The target is a tail fiber assembly protein from Pseudomonas.

Target sequence: MNVYAQINDAKVVEIIPPYVNESGEAVPIEQRYTPEFVQTLVDITDVNPRPLEGWTYDGSVFAAPVPYVPTAAEIIERNTQQRASLMNGAAQSMSPVMVSLQLGNATEEEVAIAKDWQGYYRALKEVDVSLAEPDWPEAPPHI

Starting minibinder: SRRLNPEGTKAERDAREFIKHKLAKMLDAMPGGTLEEWIRLFETMERNYGVDAEETIELIEEIKRERQ

Co-folded model of the target and the binder:
């Protein structure tokens, strides 16, 4: 019974095990998938060591993935984008309450909510984006 | 695209049972299903299995009936 690896962008994205019908008979791969999809498969039945999802395939050789190590610049960019996203979300959550505050009709609960989100927003501005694992503040509970 | 006749050849029946199983797994992976997730499901059924949208819907309804 044959085992296949589905290849996309030079990577194993799925291991396709054998399929047996109710009679215990193996169903050929060509009956299970379109011809176009079968063209993306590699028979790995006799490949040793057996490839796994995430492995690379260059047309001849399967290899275990090399661990990714981000550069300092990539870390800063990723974290800066995350901080901006969280700050934008906080601003959106504050917006209805800020209108009530400006009109002078905010409730005590709305004031408390606005203070919590403002504190979160300020904490986000202080996050060190150069750390591999920044100390992200916890967002206030939302109703 | 192809028609998966439940009363067809042995090859058609075997393919149908396999494809129905894979479809059920895809449905389980998207319990609330966004529009984008549904679009990807229909594209996958056509591209990977050769099943068009109408027959995919018929298979989905069959799966739902069997689970009741």
């Amino acid at each position: 019974m044959n085992v296949y690896a589905q290849i996309n962008d030079a990577k194993v994205v799925e291991i396709i095990p054998p399929y047996v019908n109710e009679s215990g008979e193996a169903v050929p791969i060509e009956q299970r998938y379109t011809p176009e999809f079968v063209q993306t498969l590699v028979d790995i039945t006799d490949v040793n060591p057996r490839p796994l999802e995430g492995w690379t395939y260059d047309g001849s050789v399967f290899a275990a993935p090399v661990p990714y190590v981000p550069t300092a610049a990539e870390i800063i960019e990723r974290n800066t984008q995350q901080r901006a996203s969280l700050m934008n979300g906080a601003a959106q959550s504050m917006s209805p309450v800020m209108v009530s505050l400006q009109l002078g009709n905010a409730t005590e609960e709305e004031v408390a909510i606005a203070k919590d989100w403002q504190g979160y927003y300020r904490a986000l501005k202080e996050v060190d984006v150069s750390l591999a694992e920044p100390d992200w503040p916890e967002a206030p509970p939302h109703i | 695209s192809r028609r998966l006749n439940p009363e067809g050849t042995k090859a058609e029946r075997d393919a149908r049972e396999f494809i129905k199983h894979k479809l059920a797994k895809m449905l389980d992976a998207m319990p609330g299903g966004t529009l984008e997730e549904w679009i990807r499901l229909f594209e996958t059924m056509e591209r990977n299995y050769g099943v068009d949208a109408e027959e995919t819907i018929e298979l989905i309804e069959e799966i739902k009936r069997e689970r009741q």

All the structures and effects here are predictions from modeling, and none has been checked at the bench.

## Candidate 1: position 46

The swap is E to L at position 46, in the binder's second helix, where the glutamate only grazes the target's T34. The variant's predicted affinity decreases relative to the starting design, which remains the reference. No reliable bound arrangement emerges, and so marginal a contact doesn't explain why.

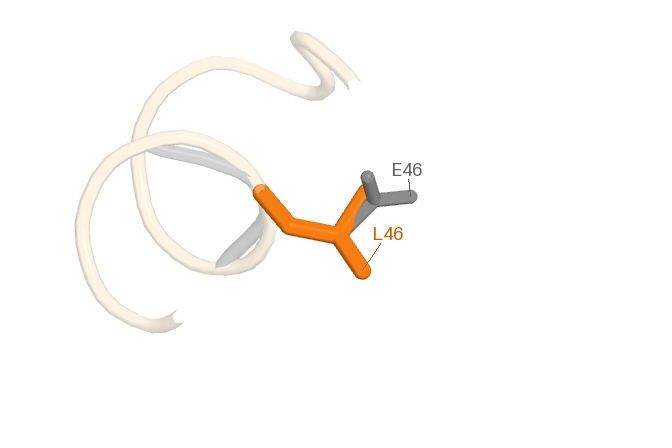
E to L at position 46, overlaid on the earlier design's pose, with the old side chain gray, the new one orange and no target residue (blue in these close-ups) near enough to draw. Dashes in these pictures mark polar contacts in a single prediction; the description keeps to bonds found in a majority of the models.

## Candidate 2: positions 48 and 55

This one combines N to K at position 48 and E to D at position 55. N48, in the second helix, rests against the target's F37 and makes a backbone-to-backbone hydrogen bond with T34. E55, in the third helix, has no lasting target contact.

Predicted target engagement improves, and this becomes the reference. K48 keeps the old contacts, adds packing against the target's Y33 and forms a salt bridge with the target's E14. D55 stays off the interface. Lysine is the likelier contributor, since its hydrocarbon stem can lie along aromatic rings while its charged tip reaches an acid, but the swaps are not tested separately.

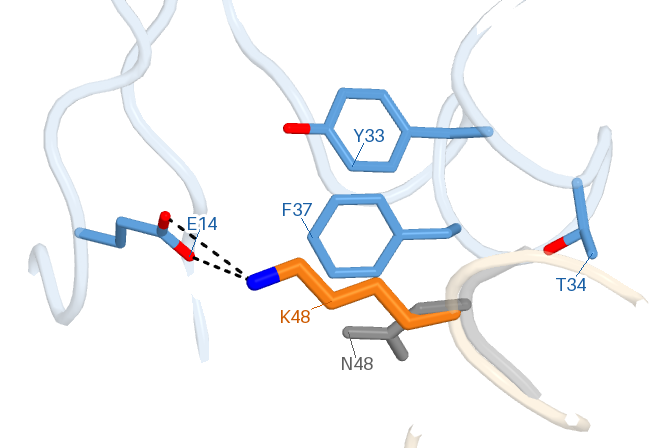
N to K at position 48, with the target's E14, Y33, T34 and F37.

## Candidate 3: position 14

Next is D to E at position 14, in the first helix. The aspartate hydrogen-bonds to the target's N21 and nestles against both N21 and V27. With glutamate in place, predicted binding falls sharply, so the reference stays. The model finds no convincing way to seat the binder. The charge is unchanged, which suggests the extra methylene is too much for this spot.

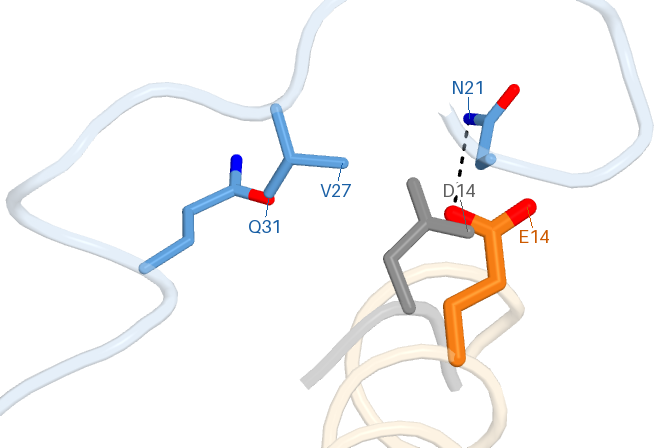
D to E at position 14, with the target's N21, V27 and Q31.

## Candidate 4: positions 14 and 17

Here we have D to N at position 14 and E to R at position 17. D14 sits against the target's N21 and V27, while E17 just brushes its Y19. In the model, the pair appears to leave binding about the same, and neither swap is kept.

N14 hydrogen-bonds to the target's N21 and Q31 and still touches V27, while R17 forms a salt bridge with the target's E22. Length may matter more than charge at position 14, although the two swaps could be offsetting each other.

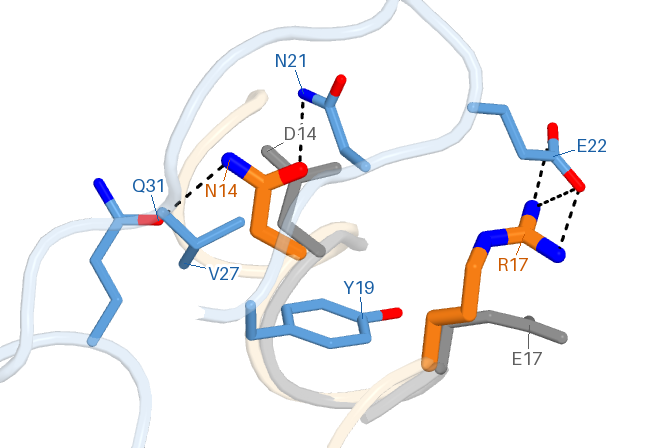
D to N at position 14 and E to R at position 17, with the target's Y19, N21, E22, V27 and Q31.

## Candidate 5: positions 11, 18 and 49

The swaps are A to V at position 11, F to S at position 18 and Y to G at position 49. In the first helix, A11 lies against the target's Q31, and F18 against its Y19, R32 and Y33. Y49 meets that same Y33 from the second helix.

Once these are introduced, the design is predicted to be a much weaker binder, and it is dropped. It has no dependable docked structure. Stripping away both rings around the target's Y33 is a plausible cause, though valine crowding or glycine loosening the helix could contribute.

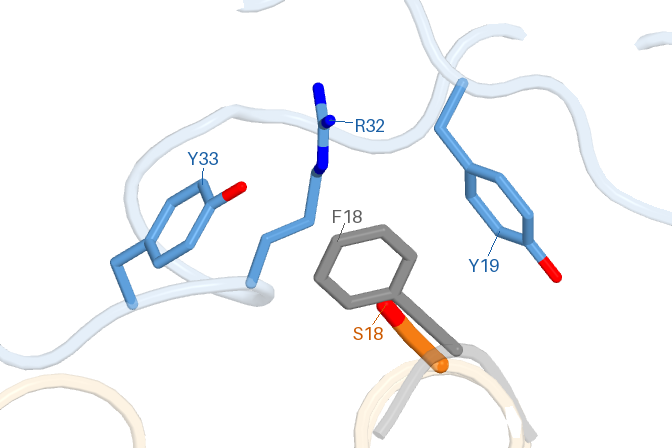
F to S at position 18, overlaid on the earlier design's pose, with the target's Y19, R32 and Y33.

## Candidate 6: positions 48 and 49

This candidate has K to F at position 48 and Y to L at position 49. Both original residues touch the target's Y33, and K48 also engages its E14, T34 and F37. Computed affinity decreases, so the reference holds.

F48 retains the T34 backbone bond and F37 packing but loses the salt bridge and Y33, which L49 still reaches. The binder's H21 now touches the target's Y19, while its D14 and E17 sit near the like-charged target residues E25 and E22, respectively. The lost charge pair and the lost ring at 49 are both suspects.

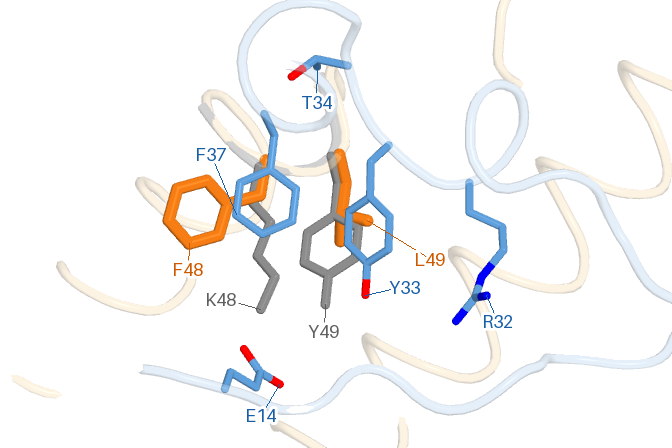
K to F at position 48 and Y to L at position 49, with the target's E14, R32, Y33, T34 and F37.

## Candidate 7: positions 19 and 47

Now it's I to F at position 19 and R to E at position 47. I19 scarcely reaches the target's R32, and R47 hydrogen-bonds through its backbone to T34. Modeled engagement is reduced, and both swaps are discarded.

F19 packs against R32, the binder's A15 picks up the target's Q31, and E47 preserves the backbone bond, so the contacts don't account for the drop. One possibility is that reversing the charge at 47 suits this acidic target poorly.

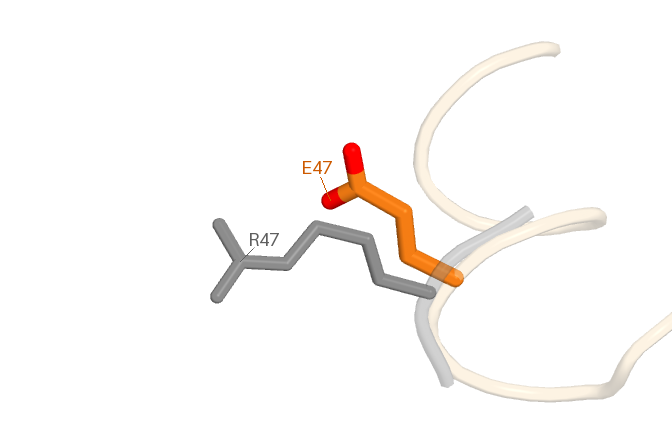
R to E at position 47, with no target residue near enough to draw.

## Candidate 8: positions 38, 39 and 49

All in the second helix, the swaps are W to L at position 38, I to E at position 39 and Y to F at position 49. Only Y49 has a steady partner, the target's Y33. With these in place, predicted binding rises, and all three enter the reference.

F49 still lies against Y33, so the hydroxyl looks dispensable. L38 and E39 stay clear of the target, and the binder's D14 ends up near the like-charged target E25. Nothing here clearly explains the gain or singles out one swap.

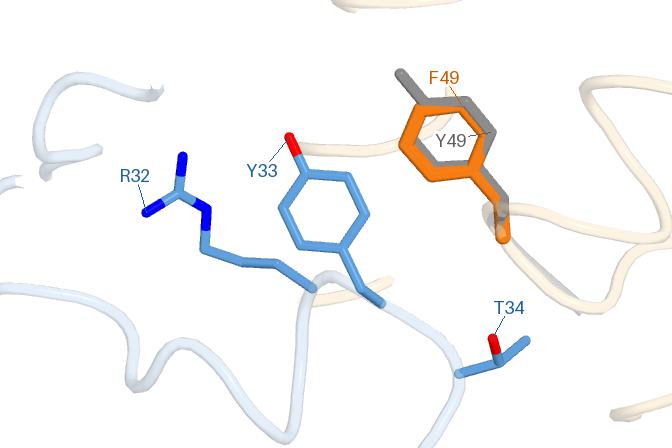
Y to F at position 49, with the target's R32, Y33 and T34.

## Candidate 9: position 22

The swap is K to E at position 22, a first-helix site with no persistent target contact. In the model it appears to enhance binding, and it is carried forward. The binder's new E22 has no steady partner either, so any benefit is presumably indirect, perhaps through charge balance within the binder.

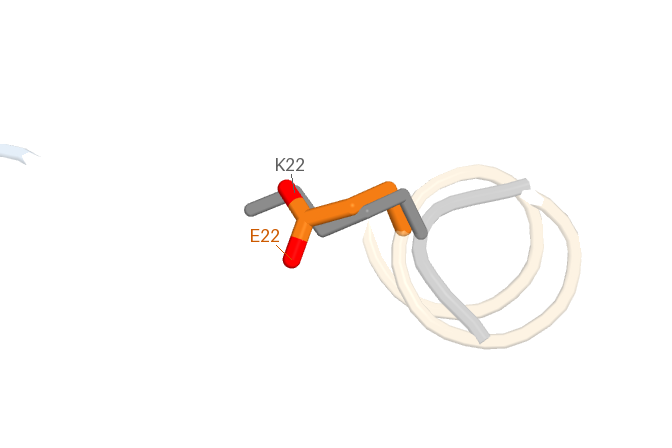
K to E at position 22, with no target residue near enough to draw.

## Candidate 10: positions 18 and 49

This pairs F to S at position 18 with F to V at position 49. Both rings touch the target's Y33, and F18 also covers its Y19 and R32. The result is predicted to be a far weaker binder and is set aside.

S18 touches Y19 and hydrogen-bonds to R32 but loses Y33, which V49 still contacts. The binder's H21 meets the target's Y19, and the binder's E22 hydrogen-bonds to Y33 while approaching the target's like-charged E14. These scattered contacts apparently cannot replace broad aromatic surfaces.

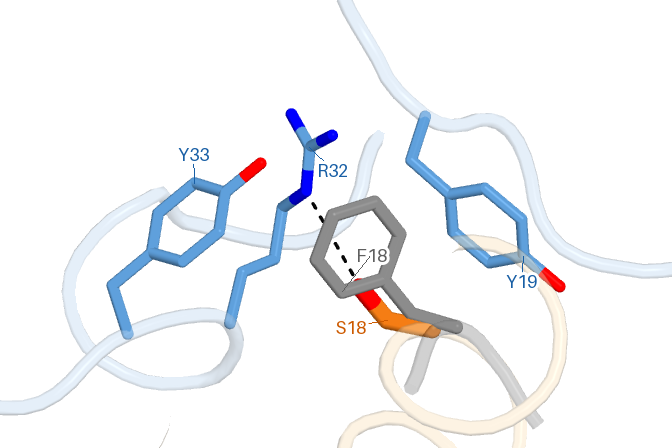
F to S at position 18, with the target's Y19, R32 and Y33.

## Candidate 11: positions 18 and 47

The swaps are F to Q at position 18 and R to Q at position 47. F18 spans the target's Y19, R32 and Y33, and R47's backbone bonds to T34. Predicted affinity decreases steeply, leaving the reference unchanged.

Q47 keeps the backbone bond, while Q18 reaches Y19 and R32 but, like serine, misses Y33. That points toward needing a ring at 18, although losing the arginine's charge may also matter.

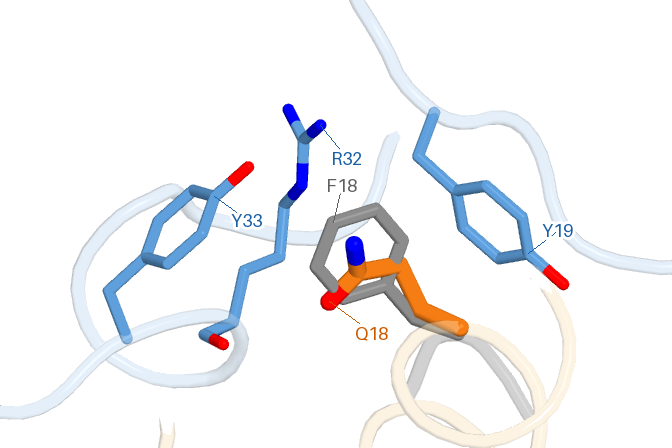
F to Q at position 18, with the target's Y19, R32 and Y33.

## Candidate 12: positions 10, 14 and 48

Here the swaps are K to E at position 10, D to N at position 14 and K to M at position 48. K10 and K48 form salt bridges with the target's E25 and E14, respectively, and D14 bonds to its N21. Computed engagement is greatly reduced, so none is kept.

E10 now faces a like charge in E25. M48 preserves the lysine's packing and backbone bond but cannot pair with an acid. N14 behaves as in candidate 4, and the binder's E17 gains contacts with the target's Y19, N21 and E22 backbone. Losing both salt bridges is the likeliest explanation.

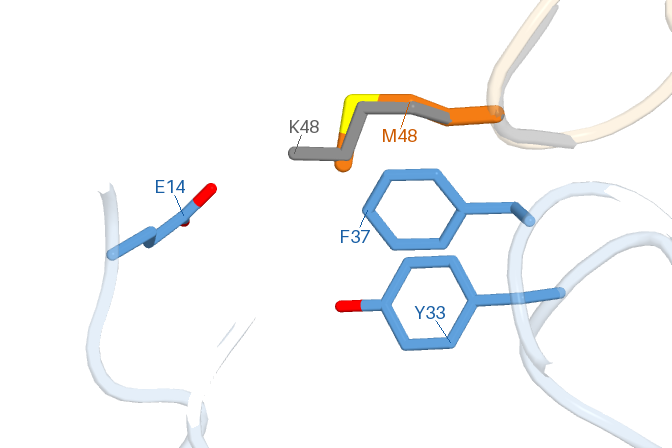
K to M at position 48, with the target's E14, Y33 and F37.

## Candidate 13: position 43

This is E to Q at position 43, a second-helix residue with no regular target contact. With glutamine in place, predicted binding stays about level, and the reference is retained. Q43 doesn't engage the target either, so this charge seems to matter little.

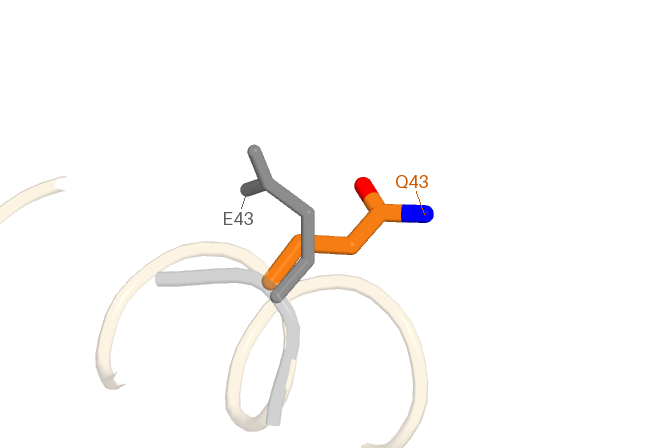
E to Q at position 43, with no target residue near enough to draw.

## Candidate 14: position 48

K to Q at position 48 replaces the residue that engages the target's E14, Y33, T34 and F37. The swap appears to impair modeled binding severely and is rejected. No trustworthy complex is obtained. As a lone swap, it shows how much the prediction depends on this lysine, probably for both its charge and its reach.

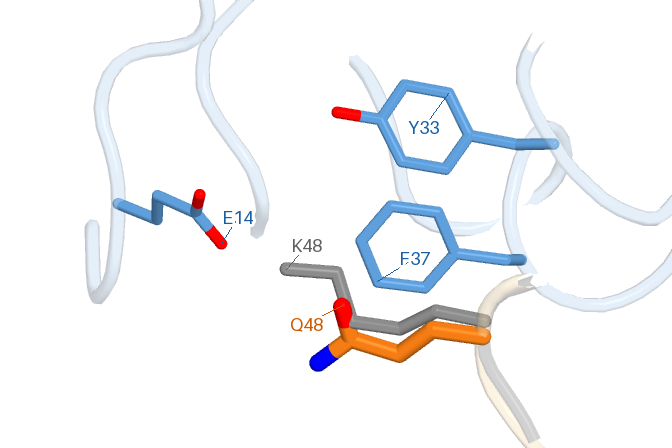
K to Q at position 48, overlaid on the earlier design's pose, with the target's E14, Y33 and F37.

## Candidate 15: position 49

The swap is F to L at position 49, where the ring rests on the target's Y33. Once leucine is introduced, the design is expected to be a much weaker binder, so phenylalanine stays.

L49 still touches Y33, but contacts shift elsewhere. The binder's D14 stops packing against the target's N21, its H21 meets Y19, and its E17 nears the target's like-charged E22. A flat ring probably seats the binder in a way that a branched hydrophobe cannot.

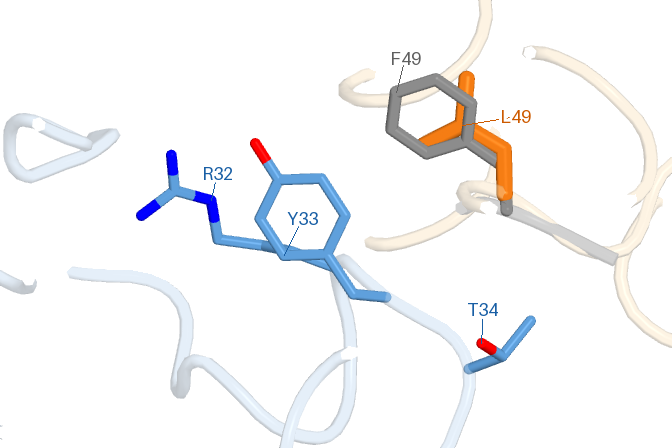
F to L at position 49, with the target's R32, Y33 and T34.

## Candidate 16: position 35

Next comes L to R at position 35, in the second helix and without a stable target contact. Predicted affinity increases, making this the reference. R35 has no steady partner on the target, so the contacts leave the gain unexplained.

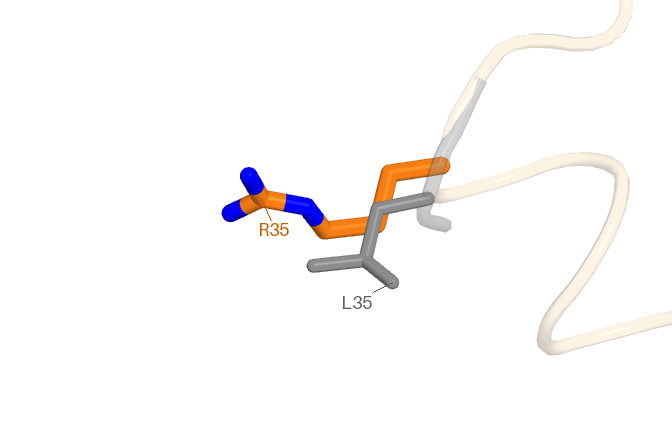
L to R at position 35, with no target residue near enough to draw.

## Candidate 17: position 17

The swap is E to I at position 17, which only skims the target's Y19. Modeled engagement is comparable to the reference, and the swap is not adopted. I17 also just skims Y19, while the binder's D14 sits near the target's like-charged E25. The position seems too peripheral for a hydrophobe to pay off.

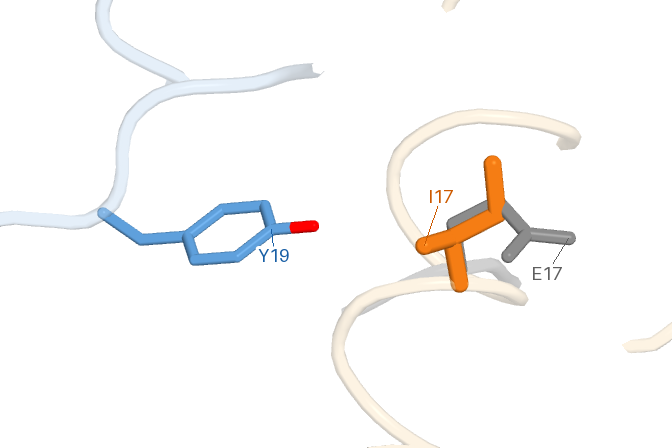
E to I at position 17, with the target's Y19.

## What this target wants

The best design is candidate 16, predicted to bind far better than the start and with a confidently modeled interface. It carries K to E at position 22, L to R at 35, W to L at 38, I to E at 39, N to K at 48, Y to F at 49 and E to D at 55.

Final sequence: SRRLNPEGTKAERDAREFIKHELAKMLDAMPGGTREELERLFETMERKFGVDAEDTIELIEEIKRERQ

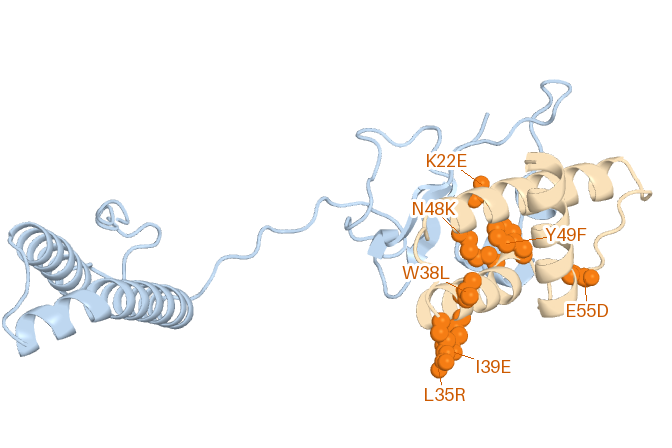
The whole final complex, with the target pale blue, the binder pale orange and side chains that differ from the start as orange spheres.

The predictions favor aromatic rings at binder positions 18 and 49, both meeting the target's Y33, with F18 also covering Y19 and R32. They favor lysine at 48, lying along the target's Y33 and F37 and pairing with its E14, and a short polar residue at 14 to bond with its N21. The backbone at 47 and 48 holds the target's T34.

The best design also keeps K10 paired with the target's E25, A11 against Q31, and R47, though none is tested alone. Its R2 hydrogen-bonds to the backbone of the target's Q31.

The models disfavor lengthening residue 14, giving up either ring, neutralizing 48 and putting leucine at 46, and they hint against acids at 10 and 47. Positions away from the interface, such as 22 and 35, can improve predicted binding, while an added contact does not guarantee a gain.